# Mutating a minibinder against V-type ATP synthase subunit F

The target is V-type ATP synthase subunit F.

Target sequence: MKNIACVGEREVVFPFKALGLEIRPVNTGEEAREAIEHFIKEGYVLIILQEDFVDAVSDLMAETEKVPYPAIFPIPGSRGGKGIALEVLREKIKKAIGADIF

Starting binder: SPRVEKAFEILGQFFPPEKIEEIARSYEESPEVFRATLSRLFKERGPDYPYPAEILAEALFSFVVQ

Co-folded model of the target and the binder:
């Protein structure tokens, strides 16, 4: 189903595949931008984005705020902001899906 | 609103009609009940993935009430 996508580093986005989301693992802002542009072109409605890549697509985020969809929803990254919340999140995800998936 | 319509189309791909009716009732009741209902139903759908399910529920909640 092509309504919701998740863009970010593999360890952040891979668990969402188990919930049926389309995932796009990326490692750079340029890759994240290409992924976001792709999903917008494909008519995706909600795009979950690791917050570490927000700066690379800030213009696209500003444009999407002017329309009902697509919407870009930032989530904590692998080093999320100051890092503490992400480490708690990553530990919970590893326990839920197993460490060998990373 | 166009976001609400689109959100329920998306939810229909995750949940059967009786769950969609439950979600719709919760939406009409209050934002707090709507948020809690989404969180519960997504966690029930992916019980081995509670944190990703919570994130997805929050993303859909934010999409609807923004």
């Amino acid at each position: 189903m092509k309504n919701i996508a998740c863009v970010g580093e593999r360890e952040v986005v891979f668990p969402f595949k188990a919930l049926g989301l389309e995932i796009r693992p990326v490692n750079t802002g340029e890759e994240a931008r290409e992924a976001i542009e792709h999903f917008i072109k494909e008519g995706y409605v909600l795009i979950i984005l690791q917050e570490d890549f927000v700066d690379a697509v800030s213009d696209l985020m500003a444009e999407t705020e002017k329309v009902p969809y697509p919407a870009i929803f930032p989530i904590p990254g692998s080093r999320g902001g100051k890092g503490i919340a992400l480490e708690v999140l990553r530990e919970k995800i590893k326990k839920a899906i197993g460490a060998d998936i990373f | 609103s166009p976001r609400v319509e689109k959100a329920f189309e998306i939810l229909g791909q995750f949940f059967p009609p009786e769950k969609i009716e439950e979600i719709a009732r919760s939406y009409e009741e209050s934002p707090e009940v709507f948020r809690a209902t989404l969180s519960r139903l997504f966690k029930e759908r992916g019980p081995d993935y509670p944190y990703p399910a919570e994130i997805l529920a929050e993303a859909l909640f934010s999409f609807v009430v923004q």

Every structure and binding outcome here is a computed prediction, and none has been measured.

## The first helix and the target's Pro68 loop

Round 1 changes the binder's proline 2 to glycine and leucine 56 to phenylalanine, and the pair is predicted to bind more weakly than the start. Gly2 gives up proline's contact with the target's Pro68. Phe56 keeps the target's Leu19 and Leu21 and adds Ile4 and Ile48, but the binder moves and its first helix loses hold of the target's Asn3. The ring may need more room than it has.

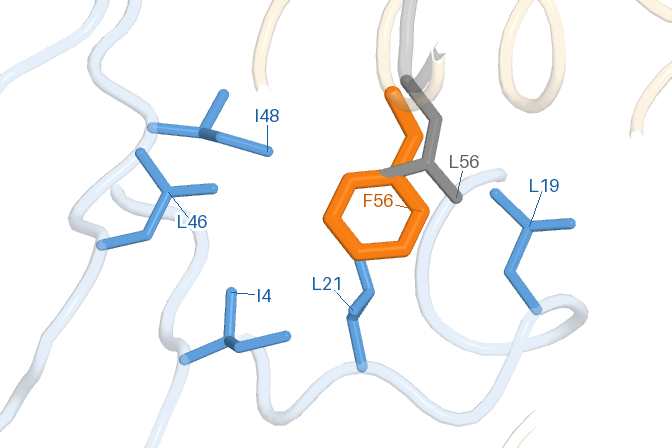
Leucine 56 to phenylalanine near the target's Ile4, Leu19, Leu21 and Ile48, with the old side chain gray, the new one orange and target residues blue. In every panel, a dashed line is a polar contact in that particular model; a bond that most other predictions lack is treated as absent in the text.

Round 2, proline 2 to tyrosine with lysine 6 to valine, comes out far behind in the prediction. Tyr2 reaches the target's Tyr69 as well as Pro68, while the short Val6 keeps Val45 but loses Tyr69. Farther along, the binder's Phe14 leaves the target's Ile4 and Leu21 for Met1, and its Gln13 loses a hydrogen bond to Asn3, suggesting a less well seated helix.

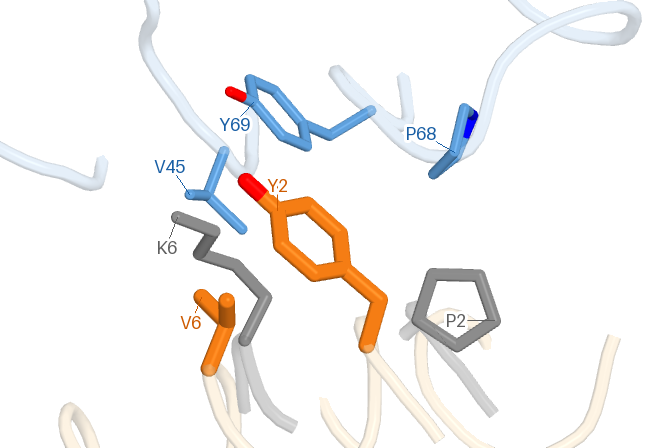
Proline 2 to tyrosine and lysine 6 to valine beside the target's Val45, Pro68 and Tyr69.

In round 3, arginine 3 to leucine and lysine 6 to tyrosine are strongly disfavored by the calculation. The variant cannot be placed reliably, so its contacts are unknown. Arg3 donated a hydrogen bond to the backbone of the target's Pro68, which a leucine side chain cannot do, though Tyr6 could equally be the cause.

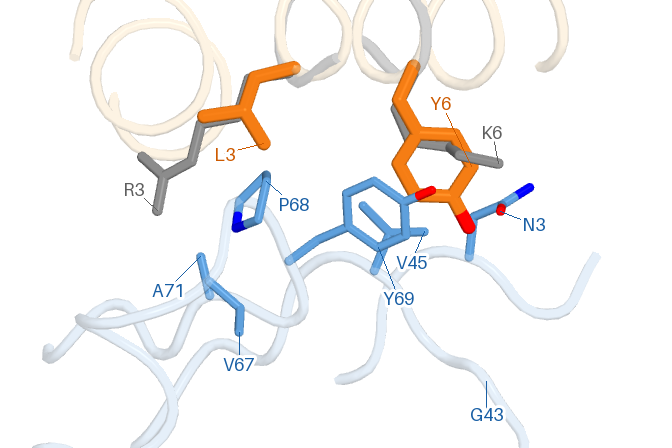
Arginine 3 to leucine and lysine 6 to tyrosine, overlaid on the earlier pose near the target's Val45, Pro68 and Tyr69.

## Around the target's Phe16 and Leu19

Round 4 combines phenylalanine 14 to arginine, glycine 46 to asparagine and proline 52 to alanine, and is predicted to bind much more tightly. Arg14 trades the target's Ile4 and Leu21 for Met1 and a hydrogen bond to the Leu19 backbone. Asn46 rests against Leu19, which glycine only grazed, and Ala52 keeps proline's partners, the target's Pro15, Phe16 and Leu19. The binder's Tyr49 also gains Pro15 and Leu19. A closer fit around Leu19 plausibly explains the gain, although no single mutation can claim it. All three carry forward as the running best.

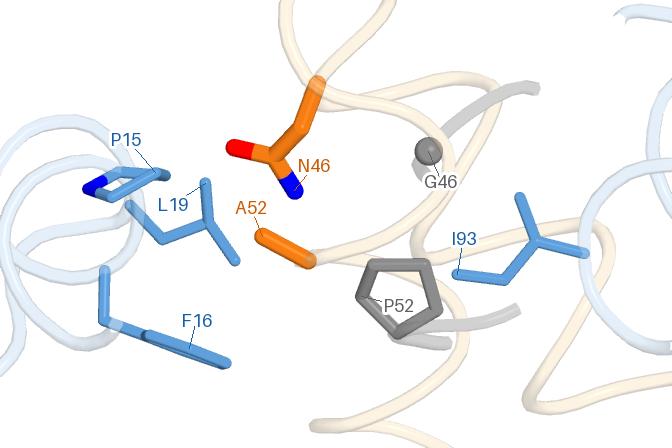
Proline 52 to alanine and glycine 46 to asparagine by the target's Pro15, Phe16 and Leu19.

Isoleucine 10 to proline and isoleucine 55 to tyrosine, in round 5, are predicted to destabilize the complex severely. Pro10 loses the target's Asn3 and Val45, and a mid-helix proline also interrupts backbone hydrogen bonding. Tyr55 extends beyond the target's Phe16 and Ile75 to Pro76 and Ile84, but the binder repositions, taking its Tyr49 and Ala52 off Leu19.

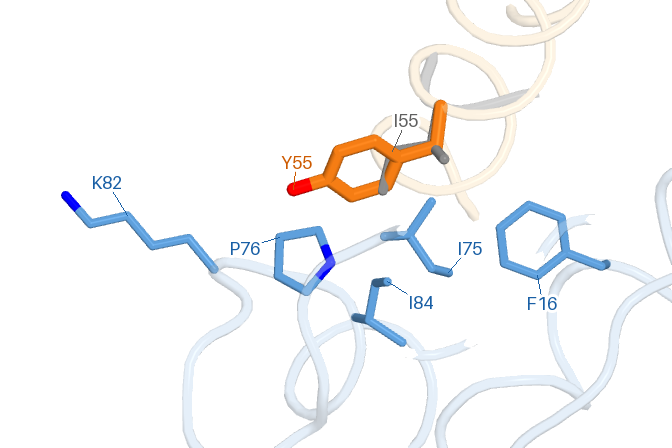
Isoleucine 55 to tyrosine among the target's Phe16, Ile75, Pro76 and Ile84.

Round 6 tries tyrosine 51 to isoleucine and isoleucine 55 to valine, and predicted binding is about unchanged. Ile51 drops tyrosine's contacts with the target's Pro15, Ile93 and Ile101, so these seem dispensable here. Val55, one carbon smaller than isoleucine, still meets Phe16 and Ile75. Neither is kept.

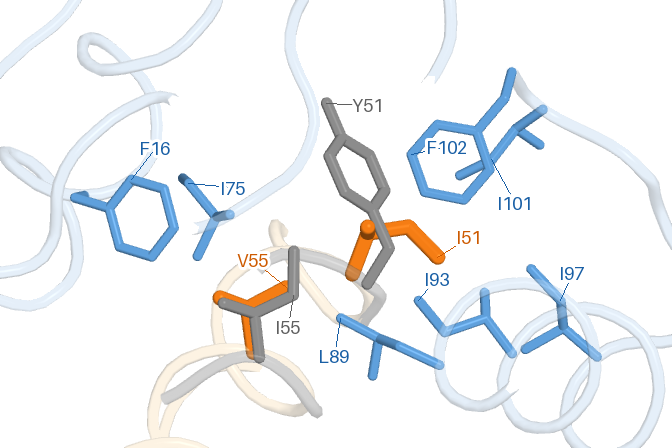
Tyrosine 51 to isoleucine and isoleucine 55 to valine near the target's Phe16, Ile75, Ile93 and Ile101.

Round 7 takes arginine 14 to tyrosine and asparagine 46 to phenylalanine, which together are predicted to improve binding. Tyr14 lets go of the target's Met1 but preserves the hydrogen bond to the Leu19 backbone. Phe46 lies against Leu19 as asparagine did, offering a nonpolar face that should suit a leucine better. Either could be responsible, and both enter the running best.

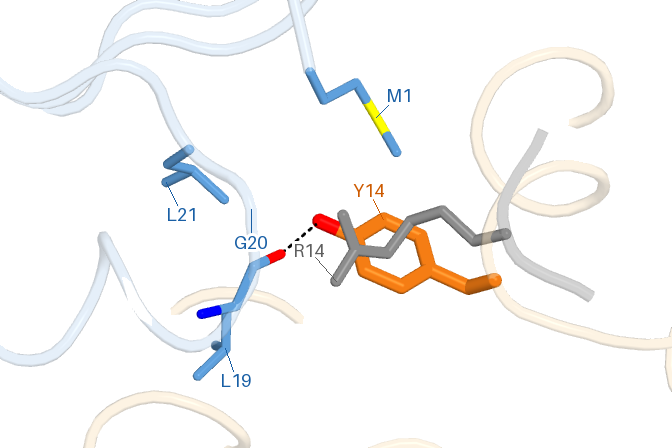
Arginine 14 to tyrosine beside the target's Met1, Leu19, Gly20 and Leu21.

With glutamate 9 to aspartate and tyrosine 49 to alanine, round 8 comes out level in the prediction. Neither acid at position 9 engages the target consistently. Ala49 only brushes the target's Leu19, where tyrosine also covered Pro15 and Ala18. The binder settles differently, its Glu54 and Ala59 finding the target's Leu86 and Leu46, which may compensate. The running best stands.

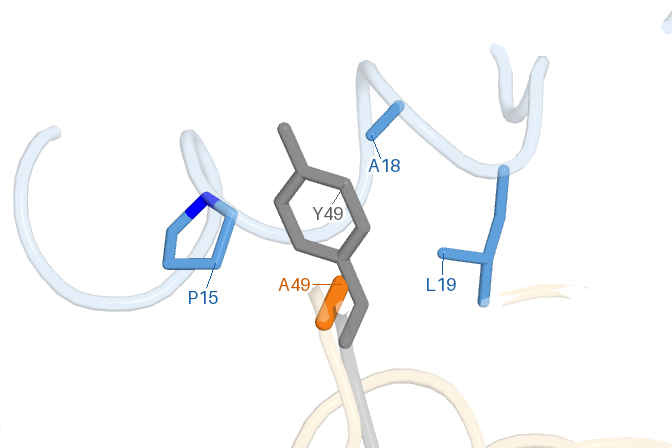
Tyrosine 49 to alanine opposite the target's Pro15, Ala18 and Leu19.

## Where the first and fourth helices meet the target

Round 9, lysine 6 to leucine plus alanine 53 to leucine, is predicted to impair binding greatly. Leu6 touches the target's Val45 and Tyr69 just as lysine did, and position 53 stays at the fringe of Leu19. The contacts do not explain the loss.

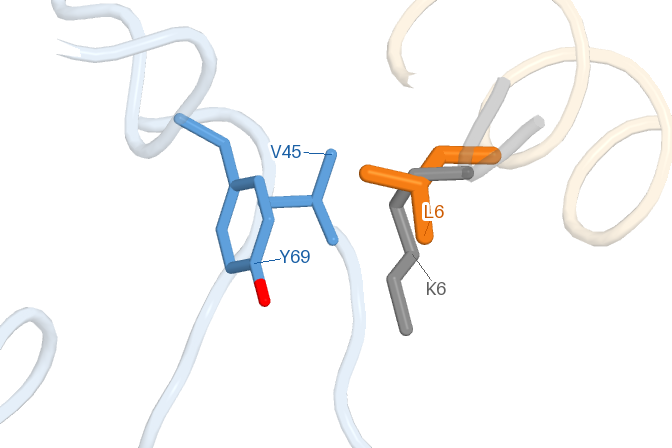
Lysine 6 to leucine against the target's Val45 and Tyr69.

In round 10, tyrosine 14 to histidine and alanine 52 to leucine come out behind in the prediction. His14 touches the target's Met1 but lacks the hydrogen bond to Leu19, perhaps because it is too short. Leu52 keeps alanine's partners, yet the binder's Ile55 loses the target's Ile75, as though the extra bulk props the fourth helix away.

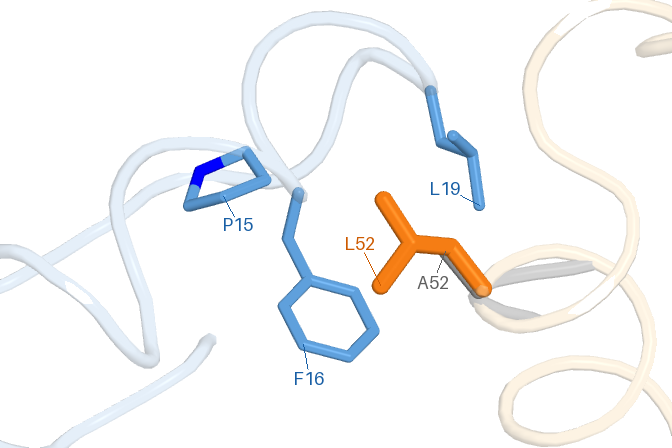
Alanine 52 to leucine facing the target's Pro15, Phe16 and Leu19.

Round 11 brings proline 2 to leucine, lysine 6 to isoleucine and isoleucine 55 to valine, with little effect on predicted binding. Leu2 retains the target's Pro68, Ile6 retains Val45 and Tyr69, and Val55 holds Phe16 while exchanging Ile75 for Ile48. None is adopted, but lysine's charge appears inessential, so its removal alone is unlikely to explain the earlier losses.

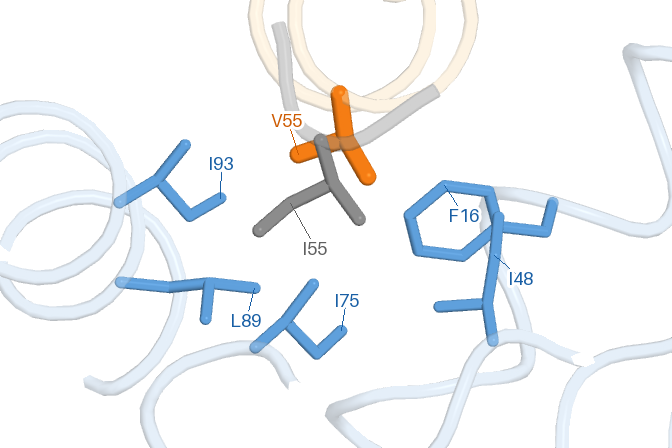
Isoleucine 55 to valine near the target's Phe16, Ile48 and Ile75.

The calculation disfavors round 12, which makes proline 2 to valine, tyrosine 49 to asparagine and phenylalanine 63 to histidine. Val2 adds the target's Tyr69 to Pro68, while Asn49 keeps only Leu19. His63 stays on Val45 and Ala71 but loses Tyr69. Since positions 2 and 49 have tolerated other changes, I suspect the polar ring in Phe63's hydrophobic site, though it is not tested alone.

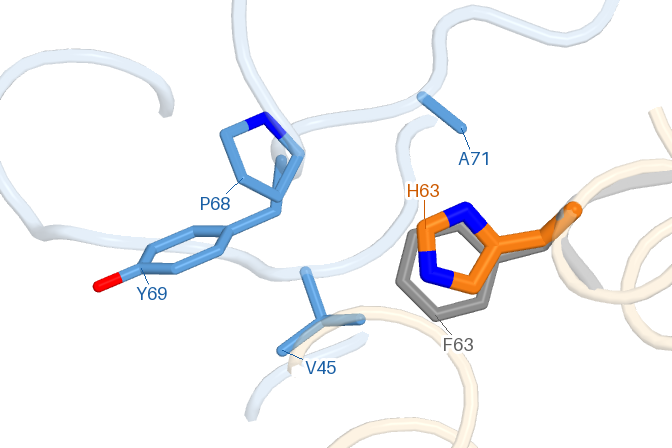
Phenylalanine 63 to histidine among the target's Val45, Tyr69 and Ala71.

## The fourth helix and the loop before it

Round 13 changes glutamate 58 to glutamine and leucine 60 to phenylalanine, and is predicted to bind about as well as the running best. Gln58 makes fuller contact with the target's Phe73, and Phe60 adds Ile4 to leucine's partner, Leu46. There seems to be room for the ring but no net benefit, and neither mutation is retained.

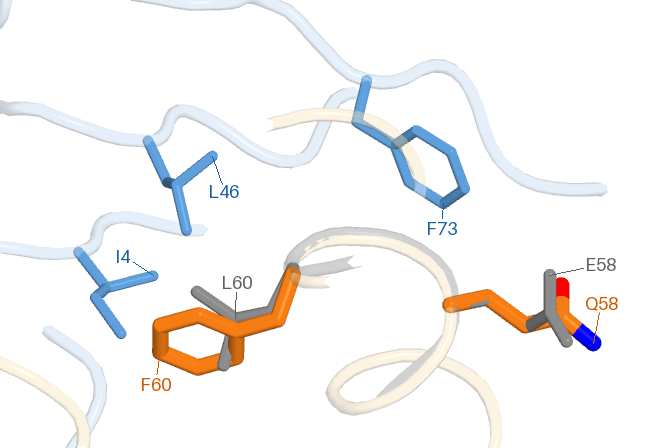
Glutamate 58 to glutamine and leucine 60 to phenylalanine by the target's Ile4, Leu46 and Phe73.

Lysine 43 to glutamate, tyrosine 49 to phenylalanine and alanine 52 to serine leave the prediction essentially unmoved in round 14. Position 43 loses only a glancing contact with the target's Ala96. Phe49 and Ser52 both release Pro15 but keep Leu19, alongside Ala18 and Phe16 respectively. Serine's small size probably lets it stand in for alanine. The running best is unchanged.

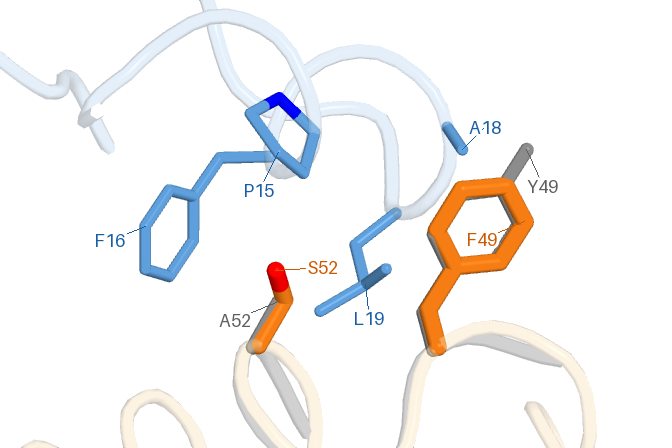
Tyrosine 49 to phenylalanine and alanine 52 to serine at the target's Pro15, Phe16, Ala18 and Leu19.

Round 15 pairs tyrosine 51 to methionine with alanine 59 to methionine and is predicted to bind more weakly. Met51 loses the target's Ile93 and Ile101, much as Ile51 did without penalty. Met59 adds Ile4 and Leu46 to alanine's Ile48 and Phe73, but the binder is displaced and its Leu56 leaves the target's Leu21. Crowding at position 59 is the likelier cause.

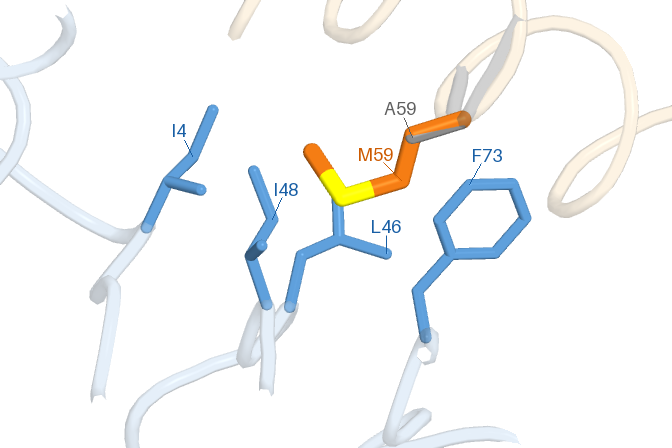
Alanine 59 to methionine among the target's Ile4, Leu46, Ile48 and Phe73.

In round 16, phenylalanine 46 to leucine, tyrosine 51 to isoleucine and isoleucine 55 to valine come out far behind in the prediction. The binder's new Leu46 touches the target's Ala18 as well as Leu19. Ile51 loses Ile93 and Ile101, and Val55 keeps Phe16 and Ile75. Those two mutations were neutral together in round 6, which points toward position 46. The parent design differed then, however, and the contacts do not show why leucine should be costly.

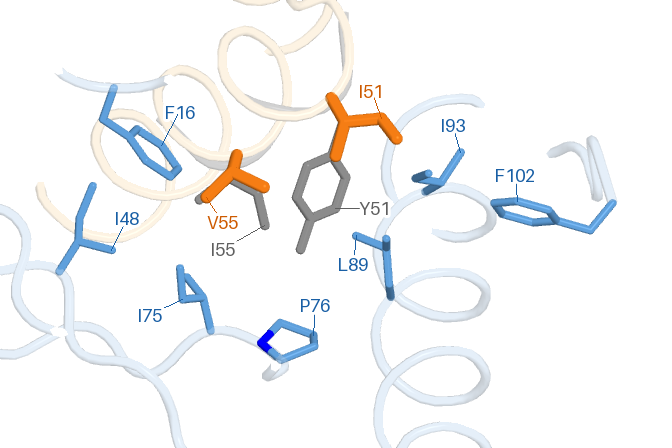
Tyrosine 51 to isoleucine and isoleucine 55 to valine near the target's Phe16, Ile75 and Ile93.

Round 17, glutamine 13 to isoleucine with alanine 59 to tyrosine, is predicted to destabilize the complex sharply. Ile13 leaves the target's Met1 and only skims Asn3. Tyr59 keeps Ile48 and Phe73, reaches Pro74, Ile75 and Leu89, and hydrogen bonds to the Pro74 backbone. As with methionine, though, the binder moves and its Leu56 loses the target's Leu21, suggesting that bulk here disturbs the fit.

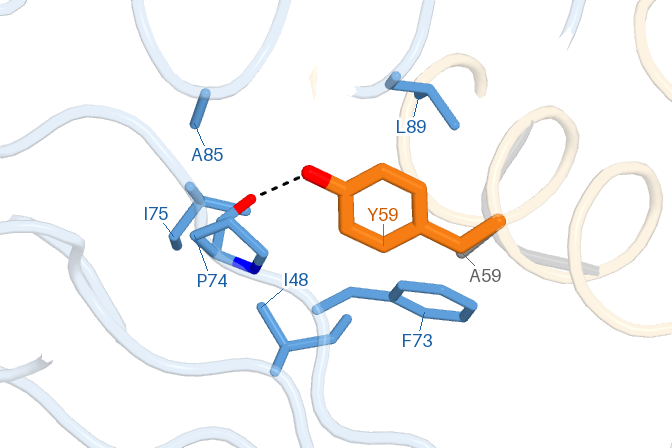
Alanine 59 to tyrosine beside the target's Ile48, Phe73, Pro74, Ile75 and Leu89.

## What the target asks of a binder

The best design overall comes from round 7. It differs from the start by phenylalanine 14 to tyrosine, glycine 46 to phenylalanine and proline 52 to alanine, and is predicted to bind much more tightly, with a confidently modelled interface.

Final binder: SPRVEKAFEILGQYFPPEKIEEIARSYEESPEVFRATLSRLFKERFPDYPYAAEILAEALFSFVVQ

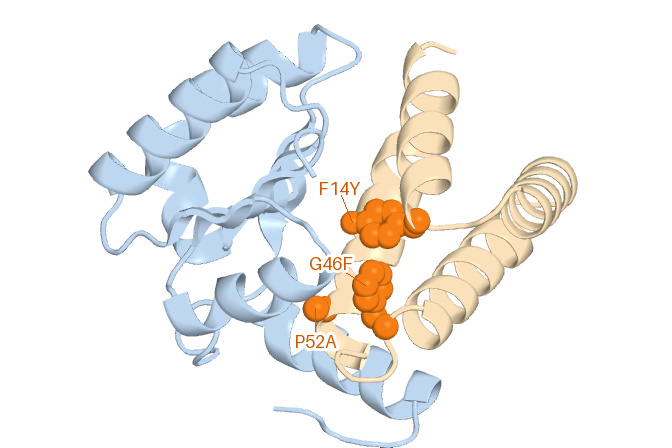
The whole final complex, with the target pale blue, the binder pale orange and the side chains that differ from the start as orange spheres.

The predictions favor a binder that surrounds the target's Leu19. That means a long hydrogen bond donor at binder position 14 for its backbone, phenylalanine at 46, a small residue at 52 and leucine at 56.

Along the fourth helix, they favor isoleucine or valine at 55 against the target's Phe16, alanine at 59 against Ile48 and Phe73, leucine or phenylalanine at 60 against Leu46, and phenylalanine at 63 against Val45, Tyr69 and Ala71. On the first helix, they support keeping Arg3 for the target's Pro68 backbone and Ile10 for Ile4 and Val45. Lysine is the safest choice at 6, though isoleucine is tolerated in one combination. Binder positions 2, 49 and 51 allow some latitude.

Because mutations always come in groups, each preference is an inference. The calculations argue for avoiding proline in the middle of the first helix and added bulk at 52, 55, 56 or 59, where larger side chains often touch more of the target while the design as a whole is predicted to bind more weakly.